# A minibinder interface on peptide-methionine (R)-S-oxide reductase

The surface covered by the binder consists of several loops and adjoining strand residues of a peptide-methionine (R)-S-oxide reductase from Dikarya. It mixes aromatic, sulfur-containing and charged side chains with exposed backbone. The binder is a helical miniprotein of 64 residues.

Target sequence: MGSTASSQQAAPESFPKGMSNSEWRTKLNPEQFRILREKGTEMAGTGKYNKHYPKDGVYTCAGCDSPLYKASTKFDSGCGWPAFFDAIPGAIDRHSDISWGMERIEITCKSCGGHLGHVFKGEGFNNPTNERHCVNSVSINFDKDDAKI

Starting binder sequence: MLSDAKIQRIARSFAKELRKRGKSERDVTATIKEIIKELAEDPFGQMLERNRKALVAATKRLMA

Co-folded model of the target and the binder:
Amino acid sequence: MGSTASSQQAAPESFPKGMSNSEWRTKLNPEQFRILREKGTEMAGTGKYNKHYPKDGVYTCAGCDSPLYKASTKFDSGCGWPAFFDAIPGAIDRHSDISWGMERIEITCKSCGGHLGHVFKGEGFNNPTNERHCVNSVSINFDKDDAKI
Amino acid sequence: MLSDAKIQRIARSFAKELRKRGKSERDVTATIKEIIKELAEDPFGQMLERNRKALVAATKRLMA
Repeated sequence: MGSTASSQQAAPESFPKGMSNSEWRTKLNPEQFRILREKGTEMAGTGKYNKHYPKDGVYTCAGCDSPLYKASTKFDSGCGWPAFFDAIPGAIDRHSDISWGMERIEITCKSCGGHLGHVFKGEGFNNPTNERHCVNSVSINFDKDDAKI
Repeated sequence: MLSDAKIQRIARSFAKELRKRGKSERDVTATIKEIIKELAEDPFGQMLERNRKALVAATKRLMA
């Protein structure tokens, strides 16, 4: 078990759509809980959205249904997880840390605190932000109707 | 593959960690494998694994 600084998790009421972990356990299947609440990562290449490139629509938080990413920002990074170059404004929080000489940026759903994955910067992808939001398929669902954003 | 500059920055961090653990150059390969294994379910760890040979070589040079 790795984390030495996890004793100060935000209380459920700090998030607009937050819940206790016991409530999340009744709502989420075990893999969703592991990833969204325990900061897990799905195995590379296994996620249902890994090779999913619709023309329109919105990816939403699997925990709380808040909109997170537009389909238009999804791109093929070749890395084995869904990749986006930008989030819907106000949809995510970023948590920076320095590990092993490099910045690590965890991303979470702003509405419920669910773990989504990480942002990598400056990898040289041909996109407007030079960012890769590396997101677990298990953390998101897809809604074809992007008028809801 | 990470750039040489990024490899060197990470290797400096690995060398610092080995010294903190009381390790020497002979321990570099095993220690880096342990560190990467601790990160195995993280995309960052998978990026490090893809560059492991370069990281080991650079770290050994710093510990020599």

All structures and binding outcomes described here come from computation, and none has been measured. Each round is compared with the parent sequence, the best design up to that point. The starting binder has no reliably predicted position on the target.

## The binder's central loop and flanking helices

Round 1 makes E17Y in helix 1 and E41N in the loop before helix 3, where neither glutamate has assignable contacts. The pair merits attention because it improves predicted binding, and both substitutions are carried forward. Tyr17 rests against target Trp100, while Asn41 touches target Met43 and hydrogen-bonds to the backbone of target Glu42 and Ala44. An aromatic ring suits tryptophan and a short amide suits exposed backbone, so either may contribute.

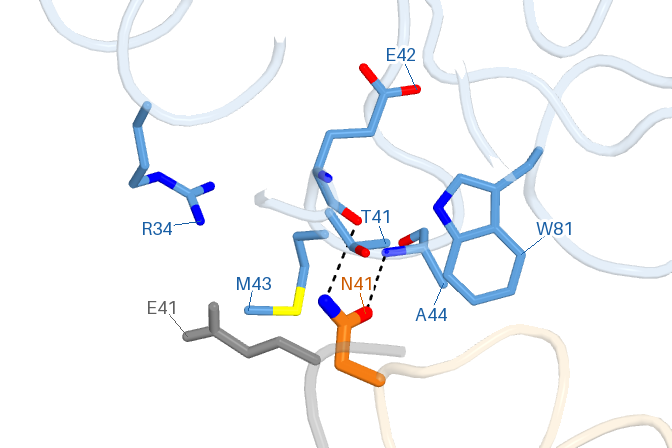
E41N beside target Glu42, Met43 and Ala44, with the old side chain gray, the new one orange and target residues blue. These views use one predicted model apiece and draw its polar contacts as dashes; the text counts only contacts that most of the models share.

Round 2 combines M1F, I10F, N41Y and P43V. Besides the Asn41 bonds, these sites supply a backbone hydrogen bond from Met1 to target Glu123, packing of Ile10 on target Met102, and packing of Pro43 on target Trp81, Phe120 and Cys134. Introducing the set sharply lowers predicted affinity. No dependable complex emerges, perhaps because larger side chains crowd these contacts.

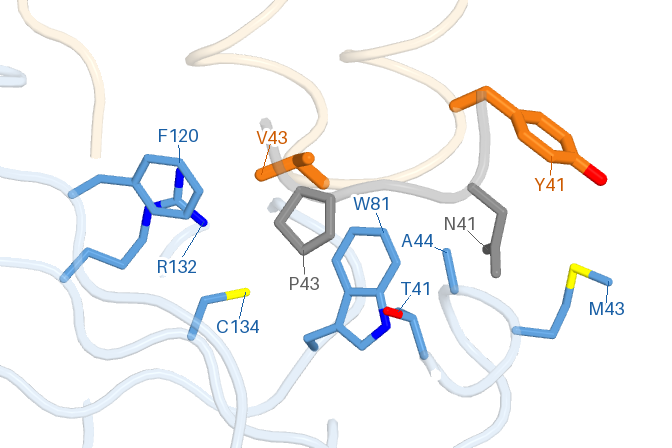
N41Y and P43V overlaid on the parent pose, near target Met43, Trp81 and Phe120.

Round 3 makes L2V, R9I, Y17F and Q46E. Leu2 meets target Met102, Arg9 grazes target Trp100, and Tyr17 packs against that ring. Gln46 bonds to the backbone of target Cys79 and touches Trp81. With these substitutions, the complex is expected to form far less readily. Its geometry is uncertain, but glutamate's inability to donate a hydrogen bond may contribute.

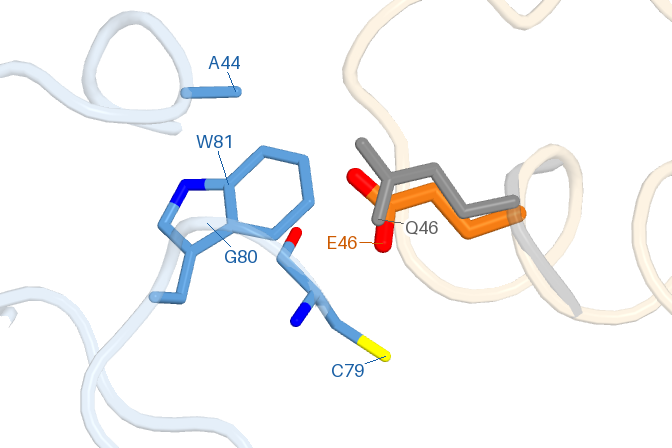
Q46E overlaid on the parent pose, near target Cys79 and Trp81.

Round 4 pairs L2S with N41Y, altering the contact with target Met102 and the bonds to target Glu42 and Ala44. Here modelled binding falls steeply, leaving no clear placement. Tyr41 recurs from round 2, suggesting that a bulky ring cannot replace the amide, although losing Leu2 could also matter.

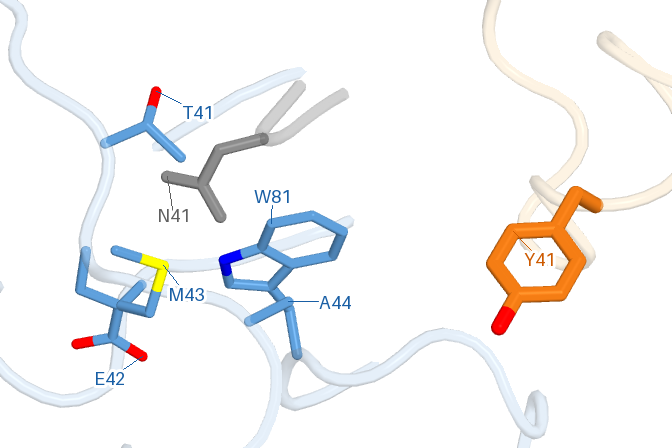
N41Y overlaid on the parent pose, near target Glu42, Met43 and Ala44.

## The target surface around Trp100, Met102 and Phe120

Round 5 makes K6R, S13A, F44M and M47I. Lys6 bonds to the backbone of target Lys121, and Ser13 touches target Trp100. Phe44 covers target Ser99, Met102, Arg104 and Phe120, while Met47 meets target Met102 and Glu123. Once these substitutions are made, the predicted interaction is greatly strengthened, and all four enter the parent sequence.

Arg6 now lies against target Gly122, while Ala13 and Met44 keep their predecessors' partners. Ile47 additionally reaches target Phe120, and the unchanged Leu48 gains target Met102. A flexible methionine and a branched isoleucine may fit this nonpolar patch more closely, though no single substitution can be credited.

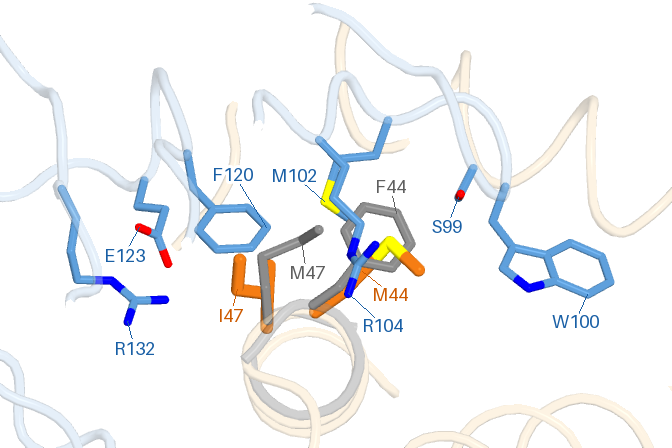
F44M and M47I among target Met102, Arg104, Phe120 and Glu123.

Round 6 makes Y17K, at the contact with target Trp100, and P43E, where proline meets target Trp81, Phe120 and Cys134. The pair is instructive because it severely impairs predicted binding. Both new residues retain those partners, Glu43 adds a hydrogen bond to target His118, and Met44 reaches target Trp100. However, Met1 loses its bond to target Glu123, Asn41 its bond to target Glu42, and Gln46 its packing on target Cys79. Placing charges against aromatic surfaces probably costs more than the new contacts return.

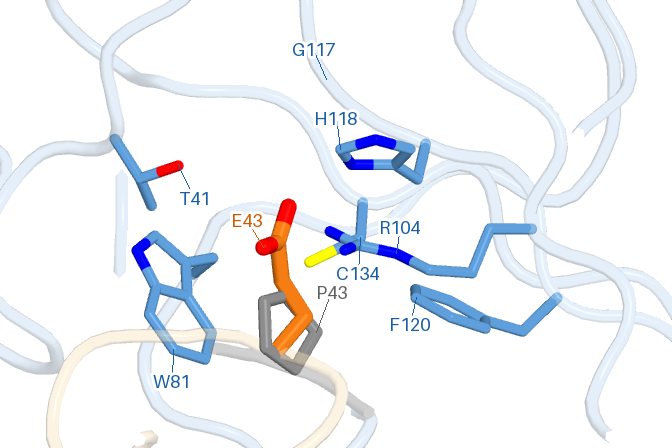
P43E among target Trp81, His118, Phe120 and Cys134.

Round 7 combines R6F, R9Y, D42G and L48W. Arg6 touches target Gly122, Arg9 skims target Gly101, Asp42 forms a salt bridge with target Arg104, and Leu48 meets target Met102. Introducing them greatly reduces computed affinity, and the binder has no settled position. Removal of the bridging carboxylate and crowding by tryptophan are both plausible causes.

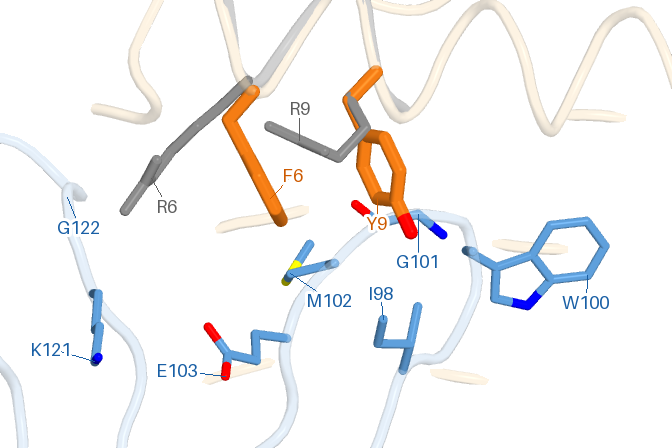
R6F and R9Y overlaid on the parent pose, near target Trp100, Gly101 and Gly122.

Round 8 makes A13M, facing target Trp100, and Q46L, at the backbone bond to target Cys79. If the binder takes both, the complex is predicted to form much less readily. New contacts cannot be assigned, but methionine may overfill the space beside the tryptophan, and leucine's side chain cannot hydrogen-bond.

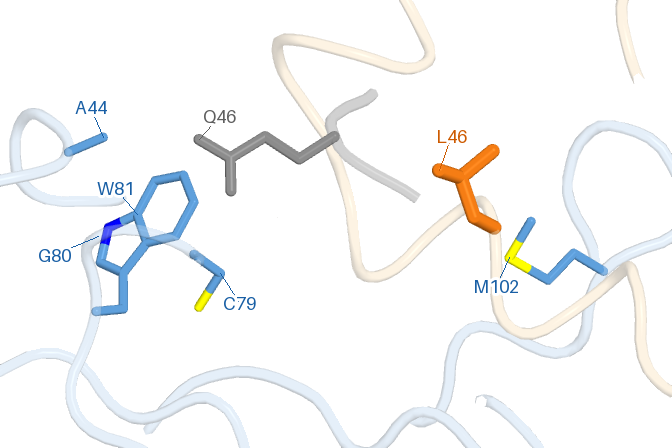
Q46L overlaid on the parent pose, near target Cys79, Gly80 and Trp81.

Round 9 makes R9S, A13D, I35W and R50W. Arg9 brushes target Gly101, and Ala13 and Ile35 both contact target Trp100. Arg50 pairs with target Glu123, close to the like charge of target Arg132. Here predicted binding drops heavily, without a credible docking. Added charge and bulk around the target tryptophan may compound the loss of a salt bridge.

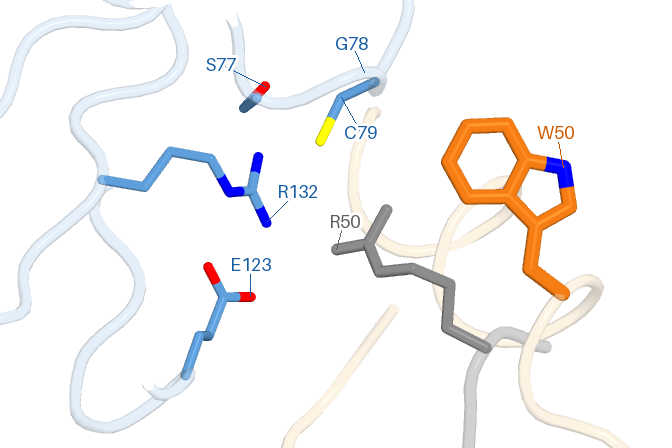
R50W near target Cys79, Glu123 and Arg132.

Round 10 applies D42N and L48Y to the partners of target Arg104 and Met102. Once both are made, the modelled interaction is badly undermined and its arrangement unclear. Asparagine keeps aspartate's shape without its charge, which points toward the salt bridge. As in round 7, however, an aromatic residue at binder position 48 confounds that reading.

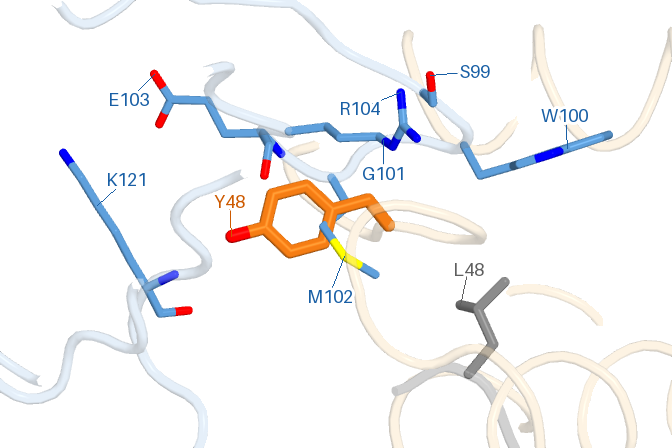
L48Y overlaid on the parent pose, near target Trp100 and Met102.

Round 11 combines R9M, I35R, Q46I and I47L. Arg9 lies at the edge of target Gly101, Ile35 on target Trp100, Gln46 on target Cys79 and Trp81, and Ile47 on target Met102, Phe120 and Glu123. The set is notable for strongly impairing predicted binding. No trustworthy structure results, and a charge beside the tryptophan, the missing amide or altered branching could each be responsible.

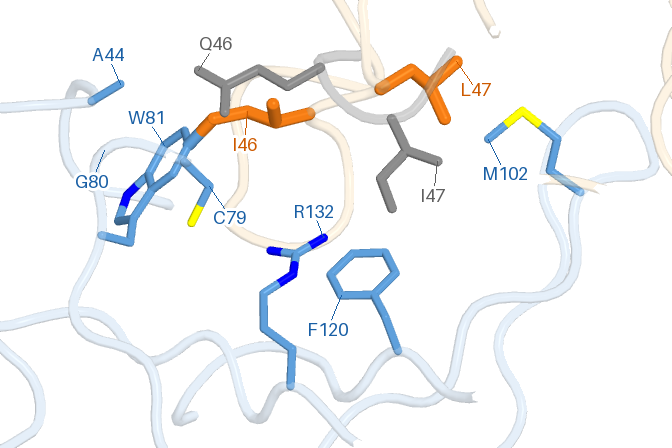
Q46I and I47L near target Cys79, Trp81, Met102 and Phe120.

## The periphery and the contacts around helix 3

Round 12 makes S3D and E25R. Ser3 only grazes target Gly122, and Glu25, in helix 2, has no persistent target contact. Introducing the pair raises predicted affinity, and both join the parent sequence. Neither new residue touches the target steadily, and Gln46 loses its bond to target Cys79 and its packing on target Trp81. The contacts do not explain the gain.

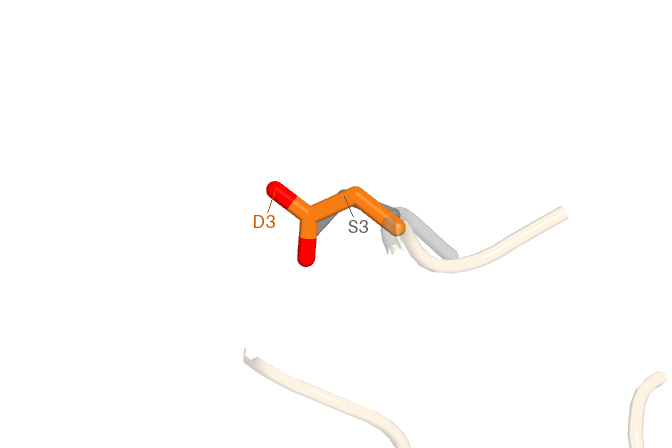
S3D, with no target residue near enough to be drawn.

Round 13 makes I35G, N41H, M44F and Q46M. Ile35 and Met44 share target Trp100, Asn41 holds the target backbone, and Gln46 touches target Cys79. With these changes, the complex is expected to form far less readily, and its geometry is unresolved. An earlier parent accommodates Phe44, so suspicion also falls on the loss of Asn41 and on glycine, which removes packing and can loosen a helix.

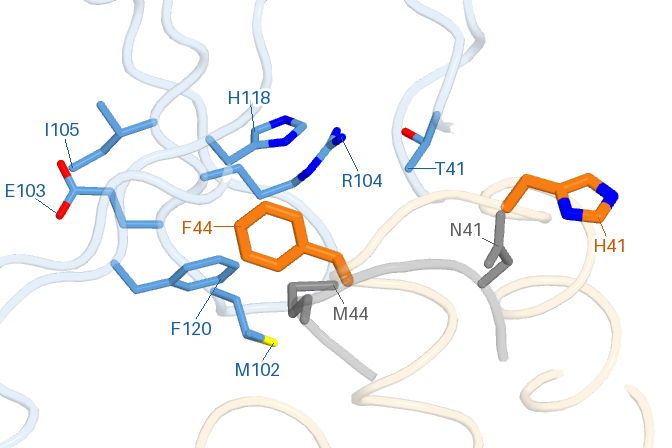
M44F and N41H near target Thr41, Met102, Arg104 and Phe120.

Round 14 pairs I10Y, at the contact with target Met102, with R50M, at the salt bridge to target Glu123. Here computed binding declines sharply, with no reliable placement. Methionine would relieve any repulsion from target Arg132, but the lost bridge or the larger tyrosine apparently outweighs that.

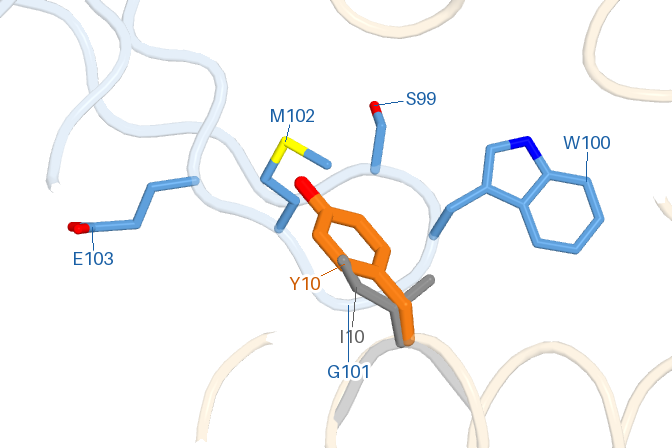
I10Y overlaid on the parent pose, near target Trp100 and Met102.

Round 15 makes N41W and Q46T, replacing the amide bonded to target Glu42 and Ala44 and the one resting on target Cys79. Once they are made, the predicted interaction is much weaker and no longer well defined. Tryptophan, like tyrosine, probably cannot reproduce asparagine's compact hydrogen bonding.

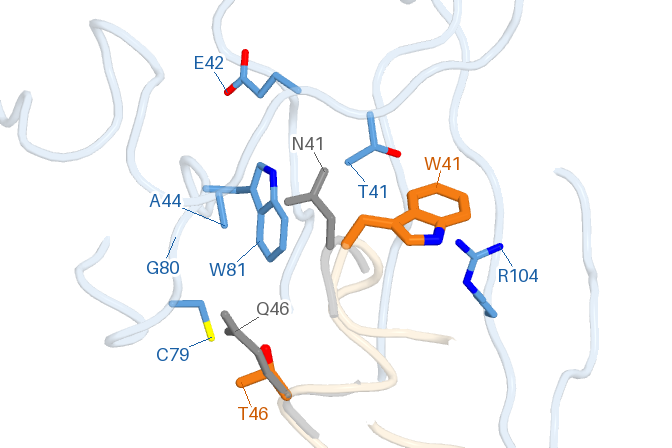
N41W and Q46T overlaid on the parent pose, near target Glu42, Ala44 and Cys79.

Round 16 makes D42Y and R50V at the salt bridges to target Arg104 and Glu123. The pair deserves note because it greatly impairs modelled binding. No convincing complex remains, consistent with at least one charge pair helping to orient the binder.

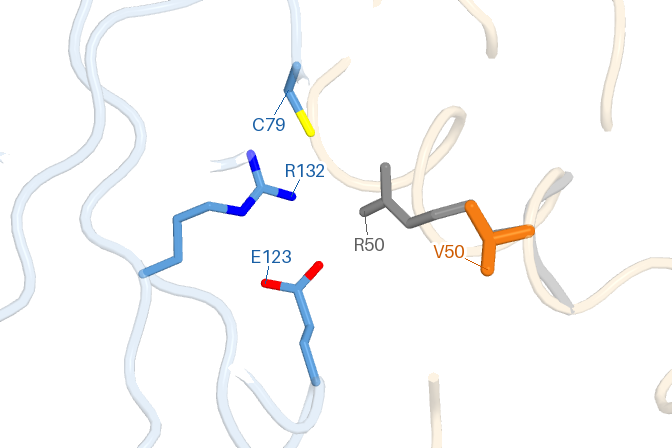
R50V overlaid on the parent pose, near target Cys79, Glu123 and Arg132.

Round 17 combines R6Q, A13E, N41E and D42F. Arg6 lightly contacts target Lys121 and Gly122, while the other sites engage target Trp100, the backbone around target Met43, and target Arg104, respectively. Introducing the set lowers predicted affinity drastically and leaves the pose uncertain. Likely liabilities include a charge against the tryptophan, the missing salt bridge and the return of the starting Glu41.

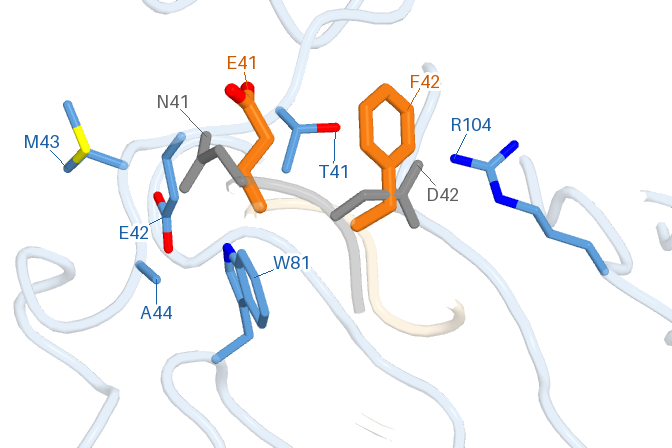
N41E and D42F overlaid on the parent pose, near target Glu42, Ala44 and Arg104.

Round 18 makes N41I, at the bonds to the target backbone, and I47H, against target Met102, Phe120 and Glu123. If the binder undergoes both, the complex is predicted to form far less readily, with no secure orientation. Each substitution plausibly mismatches its site, one being nonpolar beside backbone groups and the other polar on a largely nonpolar patch.

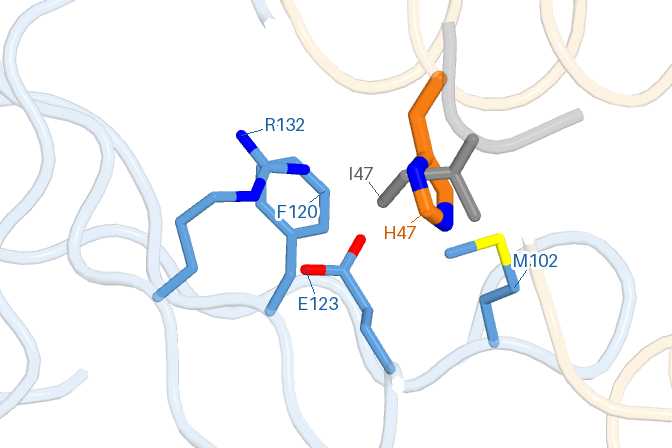
I47H among target Met102, Phe120, Glu123 and Arg132.

Round 19 makes R6N and I47V. Arg6 skims target Lys121 and Gly122, and Ile47 spans target Met102, Phe120 and Glu123. Here predicted binding is lowered, though less severely than in round 18. Asn6 grazes target Met102 and Lys121, and Val47 keeps its other partners but loses target Glu123. Leu2, Ile10 and Gln46 gain packing, whereas Asn41 loses its bond to target Glu42, Met44 leaves target Arg104, and Leu48 leaves target Met102. The shorter side chains may let the binder settle differently.

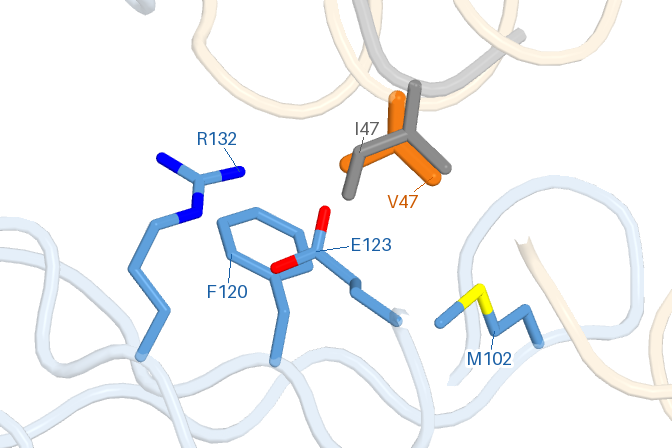
I47V among target Met102, Phe120, Glu123 and Arg132.

## The interface as a whole

The best design is that of round 12, carrying S3D, K6R, S13A, E17Y, E25R, E41N, F44M and M47I. It is predicted to bind far better than the starting sequence, through a confidently modelled interface.

Final binder sequence: MLDDARIQRIARAFAKYLRKRGKSRRDVTATIKEIIKELANDPMGQILERNRKALVAATKRLMA

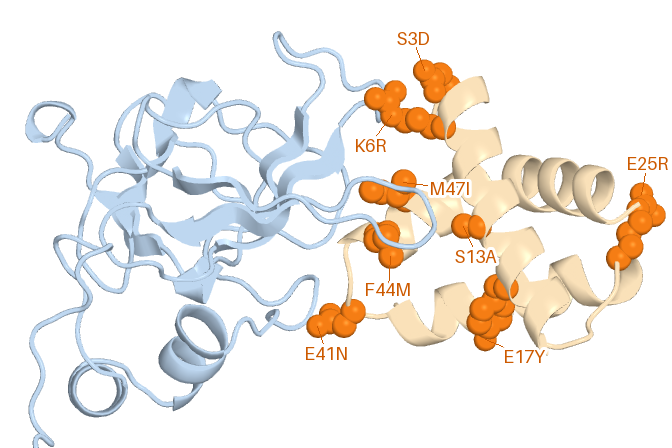
The final complex, with the target pale blue, the binder pale orange and side chains that differ from the start as orange spheres.

The predictions favor nonpolar packing bordered by specific polar contacts, although every preference is inferred from grouped substitutions. Target Trp100 is best surrounded by a small Ala13, aromatic Phe14 and Tyr17, and aliphatic Ile35. Target Met102 takes the binder's Ile10, Met44, Ile47 and Leu48, while Pro43 fits against target Trp81, Phe120 and Cys134. Around this core, the favored binder has a short amide at position 41 for the target backbone, an acid at 42 for target Arg104, and both Arg50 and the Met1 backbone for target Glu123.

The predictions disfavor designs that put charge against the target's aromatic rings through binder positions 13, 17, 35 or 43, add large rings at 10 or 48, replace Asn41, Gln46 or Ile47, or give up either salt bridge.